Scientist: The target is a bacterial DEAD box helicase DbpA/CsdA RNA-binding domain-containing protein.

Target sequence: MEDVTRNKPAFKEKMNKRPTLKKSKSEQLNKQIMKLYFNGGKKKKLRAVDFVGTIAKIDGLAVEDIGIITIQDTASFVEILNGKGPLVLETMKHTKVKGKLLKVYEANKK

Starting nanobody, numbered sequentially along the chain: DVQLQESGGGLVQAGGSLRLSCAASGSALVDYFTGWWRQAPGKEREFVARIDHEGDIKLADSVKGRFTISIDSAENTLALQMNRLKPEDTAVYYCFAISERNYWGQGTQVTVSS

In silico complex, binder last:
């Protein structure tokens, strides 16, 4: 019945969701998330908002393109959403965060 | 964690002014990248204004010169002063605060009549 179908409180949608094409769109959105690694964290006095303040100012980026940020002692991880990961990765190779130029890579890429 | 609640929306004639307020609890707004979005019926969300944790301000071109964004750290509130309102400004306005996660308010309706 579900919609095996797809019958749900409707749907689907909202989450919303939407209609349609429905689950395939959700899967594509999940594939548009890129997690970035930066080689600096709490020991360099970096905070999540320092990354937001730098990344949100990149031309072509909006704050809704930035996901969860995790700051560790010597590393930081930033999720970039909506397929914008490559733009941020390339830009951040040459952009300082809180005055510090950090090495940046796609996390879990090896 | 921060909780956000907007207020100050309402009905106003074109050319009028409104001041929206976003009260925050749980954390200090000055430590966040904060701002306002709006969404009109049938349209996608639209960036309006933001002020970052260092006080750097950006306004959307459509509201430049008419809207002002500020934080009152003593009251822990984010404000949006909206002047010379146009019917095109009609929307639900949402405040946001962003650091390790994104936080949003429930929204407040602004309706600008001709």
């Amino acid at each position: 019945m579900e919609d095996v179908t797809r019958n749900k409180p409707a749907f689907k949608e909202k989450m919303n969701k939407r209609p349609t094409l429905k689950k395939s769109k959700s899967e594509q959105l999940n594939k548009q998330i890129m997690k970035l690694y930066f080689n600096g964290g709490k020991k360099k006095k970096l905070r999540a908002v320092d990354f937001v303040g730098t990344i949100a100012k990149i031309d072509g980026l909006a704050v809704e393109d930035i996901g969860i940020i995790t700051i560790q002692d010597t590393a930081s991880f930033v999720e970039i959403l909506n397929g914008k990961g490559p733009l941020v990765l390339e830009t951040m190779k040459h952009t300082k965060v809180k005055g510090k130029l950090l090495k940046v890579y796609e996390a879990n890429k090896k | 964690d921060v909780q956000l609640q907007e207020s100050g929306g309402g009905l106003v004639q074109a050319g009028g002014s409104l001041r929206l307020s976003c009260a925050a609890s749980g954390s200090a707004l000055v430590d966040y990248f904060t701002g306002w979005w709006r969404q009109a019926p049938g349209k996608e969300r639209e960036f309006v204004a933001r002020i970052d944790h260092e006080g750097d301000i950006k306004l959307a071109d459509s509201v430049k010169g008419r809207f002002t964004i500020s934080i009152d750290s003593a009251e822990n509130t984010l404000a949006l002063q909206m002047n010379r309102l146009k019917p095109e400004d009609t929307a639900v306005y949402y405040c946001f605060a962003i650091s390790e996660r994104n936080y949003w308010g429930q929204g407040t309706q602004v309706t600008v009549s001709s």

All structures and binding outcomes here are computed rather than measured.

In the first trial, is N102D in the binder's CDR3 harmful or helpful?

Colleague: Harmful, the prediction says. N102 hydrogen-bonds to the backbone of the target's I66, whereas aspartate forms a salt bridge with the target's R18. The binder shifts, and its W37 and R50 lose their packing against the target's V63 and K57, respectively. The new charge pair may not repay those losses.

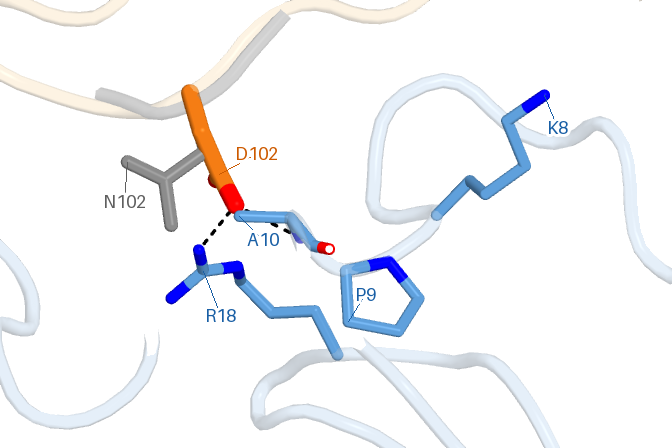
N102D near the target's K8, P9, A10 and R18, with the old side chain gray, the new one orange and target residues blue. These views use one predicted model apiece and draw its polar contacts as dashes; the text goes by what most predictions agree on, which may be fewer bonds.

Scientist: What is your best estimate for H53F in CDR2: does it strengthen, weaken or preserve binding?

Colleague: It weakens binding greatly, by this estimate. H53 rests against the target's V49 and hydrogen-bonds to its D50. Phenylalanine keeps a ring but cannot make that bond. No reliable pose emerges, so the cause is uncertain.

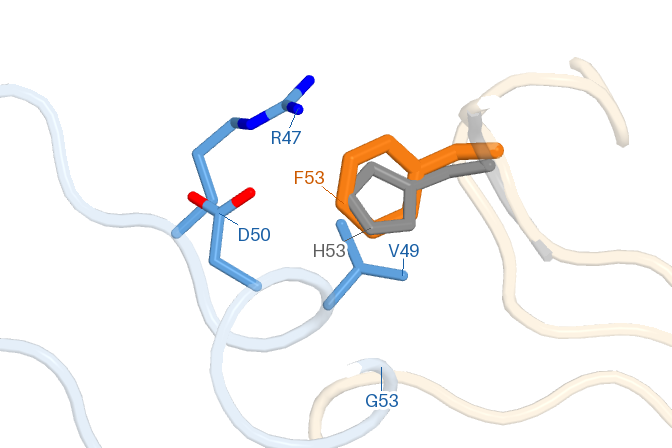
H53F with the target's R47, V49, D50 and G53.

Scientist: With F33W in CDR1, is binding tightened or loosened?

Colleague: Loosened, in the model. F33 lies on a nonpolar patch formed by the target's V52, G53, A56 and V63. Tryptophan covers the same residues, but the binder's R50 and D56 stop packing against the target's K57. The larger ring may disturb the fit next door.

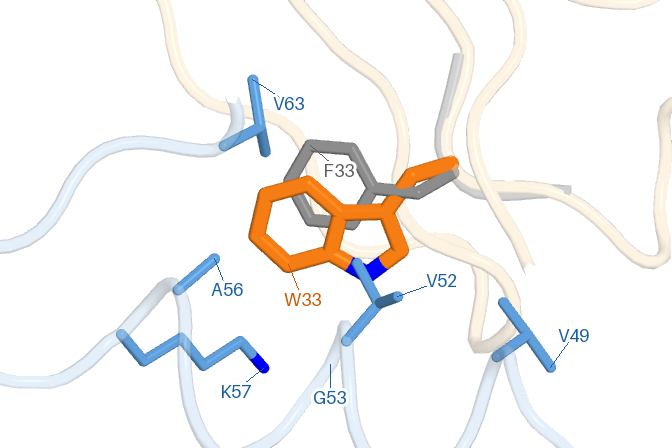
F33W with the target's V49, V52, G53, A56, K57 and V63.

Scientist: Does N102A improve binding, or is it a liability?

Colleague: It improves predicted binding, so this design becomes the parent. Alanine gives up the hydrogen bond to the target's I66 and makes no lasting contact, while the pose adjusts. The contacts don't explain the gain, though a small, uncharged residue might let CDR3 settle better than asparagine or aspartate does.

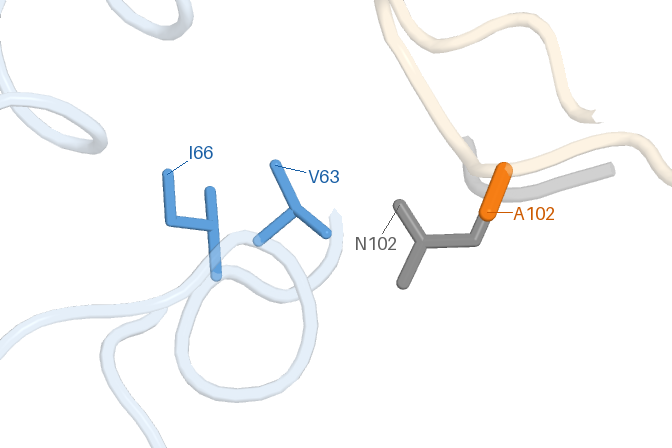
N102A with the target's V63 and I66.

Scientist: Can you determine whether binding rises after F33I?

Colleague: It is predicted to fall sharply. Isoleucine touches the target's V49 and V52 but loses G53, A56 and V63. In the shifted pose, the binder's E54 gains a salt bridge with the target's K57, and its R50 moves away from that like charge. Both sound favorable, which suggests that the flat ring's coverage matters more.

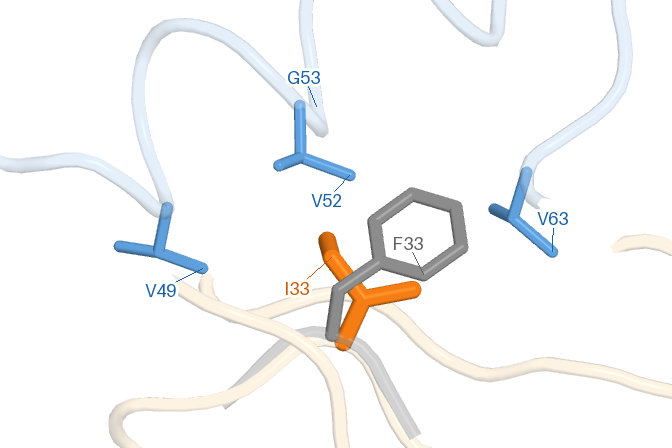
F33I with the target's V49, V52, G53 and V63.

Scientist: What does E100N, in CDR3, do to the interaction?

Colleague: It loosens the computed interaction. The backbone of E100 hydrogen-bonds to the backbone of I69, on a target strand. Asparagine keeps that bond, although the pose moves, so the contacts offer no clear reason.

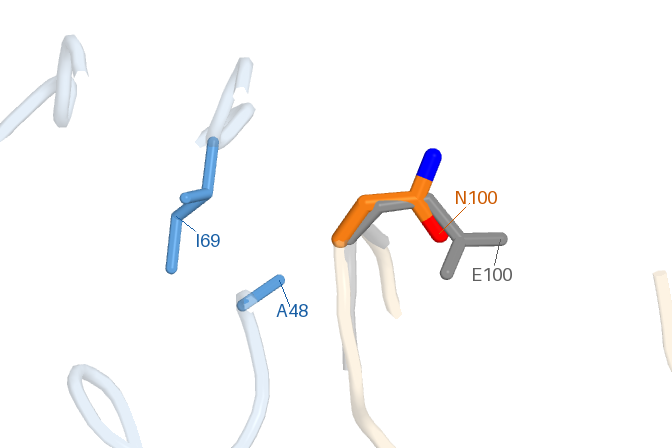
E100N with the target's A48 and I69.

Scientist: Is E100A harmful or helpful?

Colleague: Neither, according to the prediction, and the parent stays. The backbone bond to the target's I69 again survives a shift in pose. Since alanine does about as well as glutamate, lost charge alone is unlikely to explain the asparagine result.

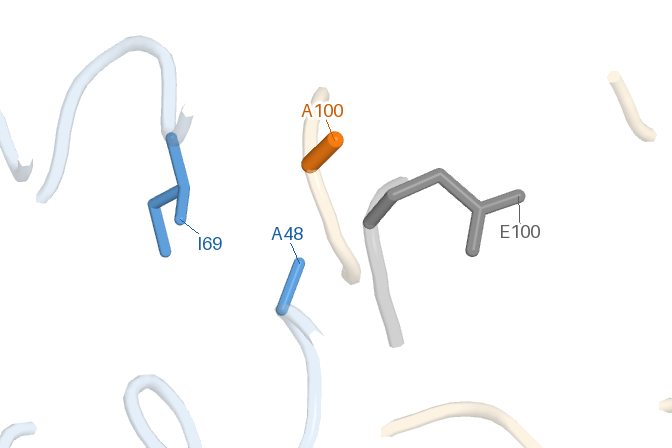
E100A with the target's A48 and I69.

Scientist: Would you estimate that Y32W in CDR1 strengthens, weakens or preserves binding?

Colleague: It weakens it substantially, by this estimate. Y32 only grazes the target's V49, and the tryptophan variant has no dependable pose. So light a contact hardly accounts for this. Perhaps tyrosine supports the loop that carries F33.

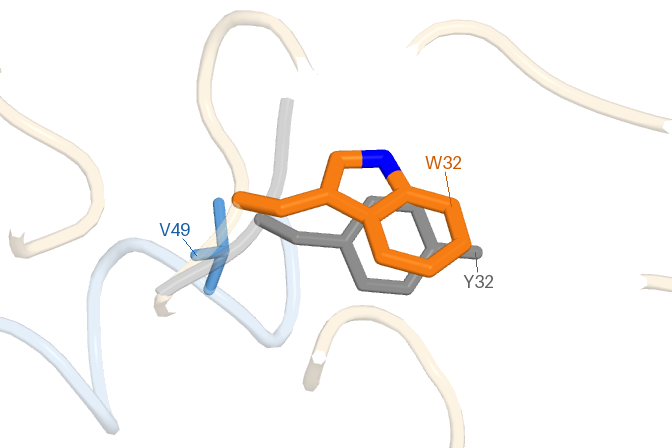
Y32W with the target's V49.

Scientist: With S99L in CDR3, is binding tightened or loosened?

Colleague: Much loosened, in the prediction. S99 hydrogen-bonds to the backbone of the target's V49. Leucine is bulkier and has no hydroxyl, so crowding or lost polarity could be responsible, but there is no trustworthy pose to inspect.

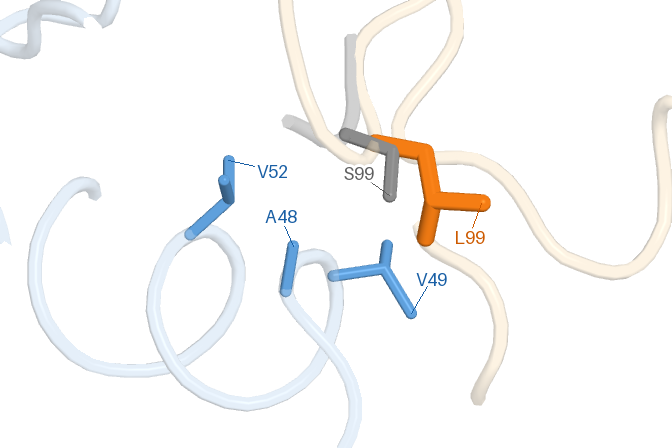
S99L with the target's A48, V49 and V52.

Scientist: Is D52K in CDR2 an improvement or a liability?

Colleague: A severe predicted liability. D52 forms a salt bridge with the target's K57. Lysine would swap that attraction for repulsion, where the binder's R50 already places a positive charge. That remains an inference, because the variant finds no convincing pose.

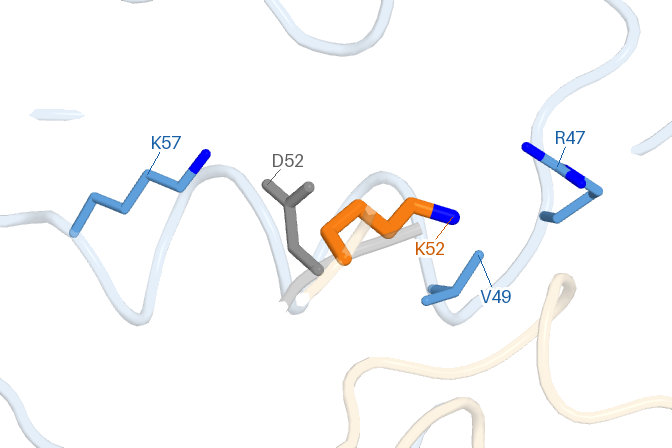
D52K with the target's R47, V49 and K57.

Scientist: Does binding rise after D56W, also in CDR2?

Colleague: No, modelled binding falls. D56 also forms a salt bridge with the target's K57, while tryptophan merely brushes that lysine in a shifted pose. An aromatic ring seems a poor substitute for the negative charge.

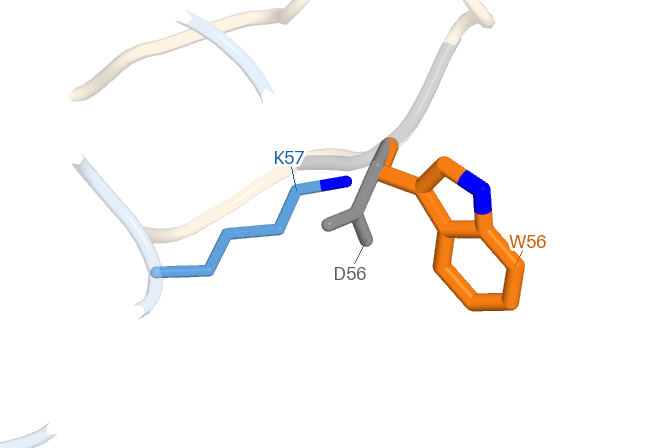
D56W with the target's K57.

Scientist: Tell me what S99P does to the interaction.

Colleague: It loosens the predicted interaction greatly. Proline has neither a hydroxyl nor a backbone NH to offer the target's V49, and it constrains the loop. Either could matter, but the pose is too uncertain to tell.

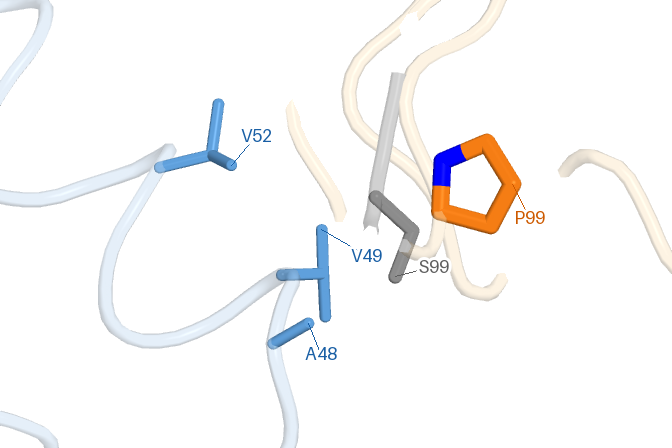
S99P with the target's A48, V49 and V52.

Scientist: And is S99G harmful or helpful?

Colleague: Harmful in the model, though less so than leucine or proline. The pose shifts, the bond to the target's V49 goes, and glycine only skims A48, V49, V52 and I69. Smallness alone seems insufficient, so serine may contribute its hydroxyl or a steadier loop.

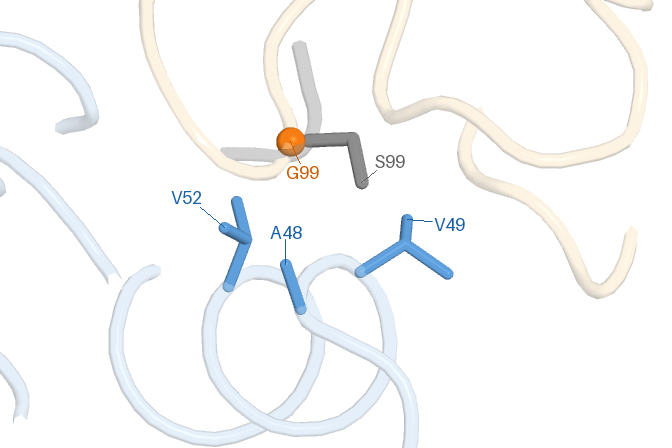
S99G with the target's A48, V49 and V52.

Scientist: What is your estimate for I98K in CDR3: stronger, weaker or preserved binding?

Colleague: Stronger, by this estimate, and I98K joins N102A in the parent. I98 sits against the target's V52 and V63. Lysine keeps both contacts, adds I66, and hydrogen-bonds to the backbone of I66 and G67. As the pose adjusts, the binder's E100 also meets the target's A48. Lysine probably suits the site because its hydrocarbon stem covers nonpolar surface while its amine can reach backbone carbonyls.

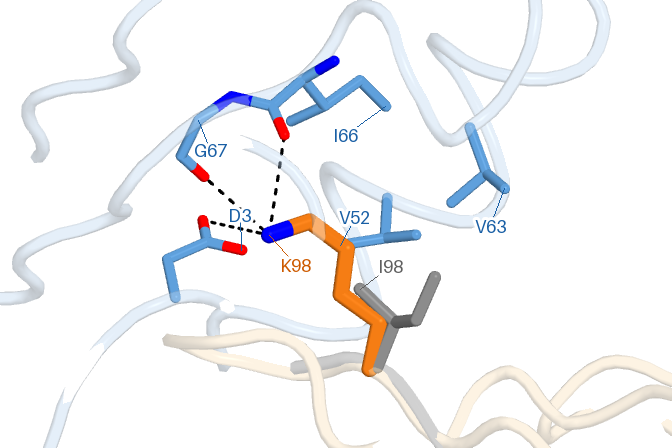
I98K with the target's D3, V52, V63, I66 and G67.

Scientist: With Y103F in CDR3, is binding tightened or loosened?

Colleague: Seemingly neither, in the prediction, so the parent is unchanged. Neither ring makes a persistent contact with the target. The pose moves and the binder's K98 loses its bond to the target's I66, which suggests that this particular bond is not essential.

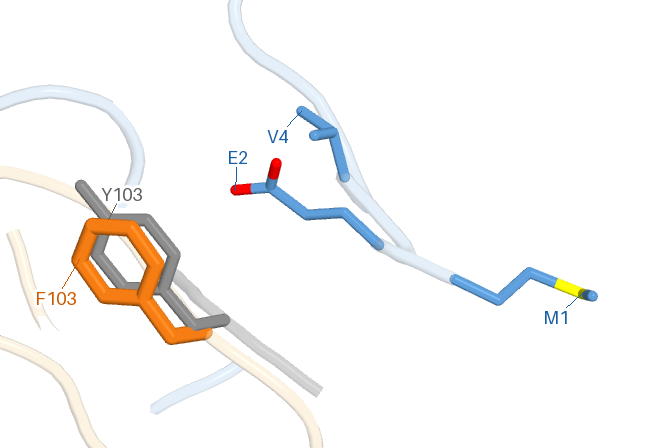
Y103F with the target's M1, E2 and V4.

Scientist: Does F33G improve binding, or is it a liability?

Colleague: It is a major liability, as computed. Removing the ring gives up the packing on the target's V52, G53, A56 and V63. The binder adopts a different pose, with glycine just grazing V49. Together with the tryptophan and isoleucine results, this suggests that phenylalanine's size and shape help seat the binder.

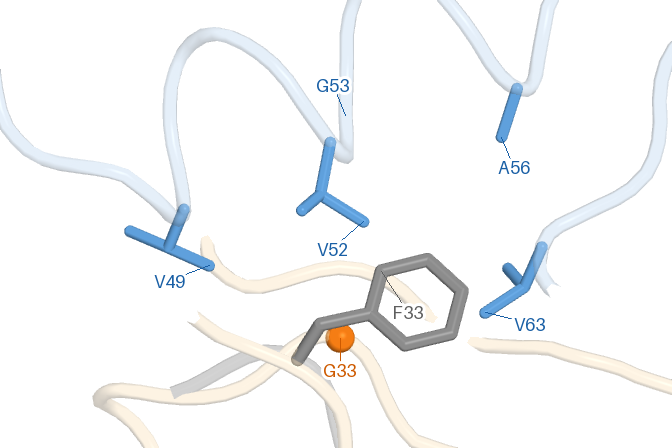
F33G with the target's V49, V52, G53, A56 and V63.

Scientist: Does binding rise after S99L, now that the parent carries I98K?

Colleague: No, predicted binding again falls steeply. In this parent, serine only lightly touches the target's A48, V49, V52 and I69. Leucine packs against A48 and V49, but the pose shifts. The binder's D31 loses a salt bridge with the target's R47, and its K98 loses the bond to I66. The added bulk appears to buy local contact at the expense of the wider fit.

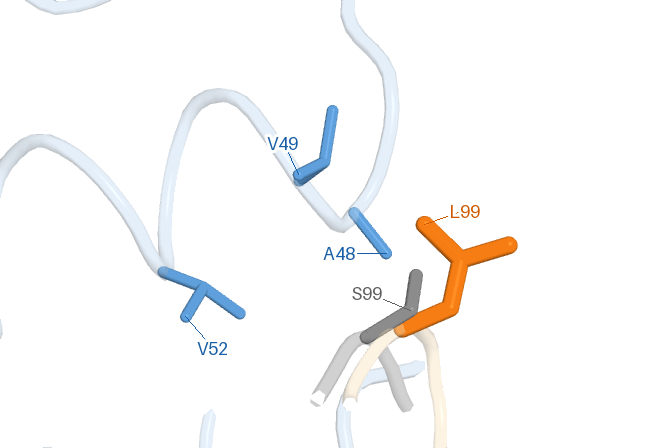
S99L with the target's A48, V49 and V52.

Scientist: What does H53Y do to the interaction?

Colleague: It loosens it greatly, in the model. Tyrosine keeps histidine's contact with the target's V49 and its hydrogen bond to D50, and adds packing on D50. The binder's E100 also gains contact with the target's I69. Yet the pose shifts, the salt bridge from D31 to the target's R47 breaks, and K98 loses its packing on V63 and its bond to I66. Since phenylalanine also fares badly, the site may need histidine's compact ring rather than just a hydrogen bond.

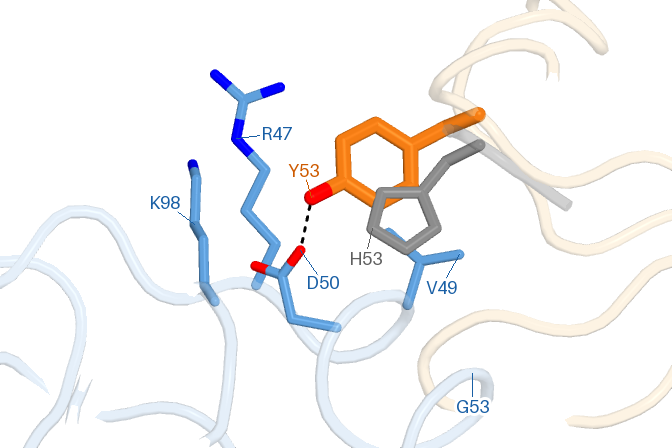
H53Y with the target's R47, V49, D50, G53 and K98.

Scientist: Which design comes out best overall?

Colleague: The one carrying I98K/N102A. It is predicted to bind far better than the starting nanobody, and its interface is modelled with confidence.

Final sequence: DVQLQESGGGLVQAGGSLRLSCAASGSALVDYFTGWWRQAPGKEREFVARIDHEGDIKLADSVKGRFTISIDSAENTLALQMNRLKPEDTAVYYCFAKSERAYWGQGTQVTVSS

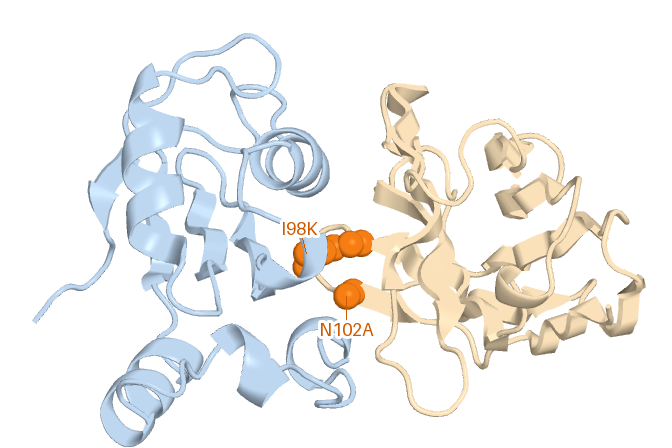
The final complex, with the target pale blue, the binder pale orange and the side chains that differ from the start as orange spheres.

Scientist: So what does this target want from a binder?

Colleague: The predictions favor close-fitting cover for its nonpolar patch of V52, G53, A56 and V63. Phenylalanine at binder position 33 serves best among the residues tried. Lysine at 98 adds packing while reaching the target's backbone at I66 and G67. The binder's W37 and F96 also contact V63, though neither is varied.

Around that patch, they favor the binder's acidic D52 and D56 facing the target's K57, and histidine at 53 beside the target's V49 and D50. The final model also pairs the binder's D31 with the target's R47. In CDR3, they favor serine at 99 and alanine at 102. Position 100 bonds to the target's I69 through its backbone and accepts glutamate or alanine, though asparagine fares worse.

They argue against larger rings at binder positions 32, 33 and 53, isoleucine or glycine at 33, and leucine, proline or glycine at 99. They also disfavor giving up the negative charge at 52 or 56, or adding one at 102. A new contact can come with weaker predicted binding when others are lost, so each mutation is best judged across the whole interface.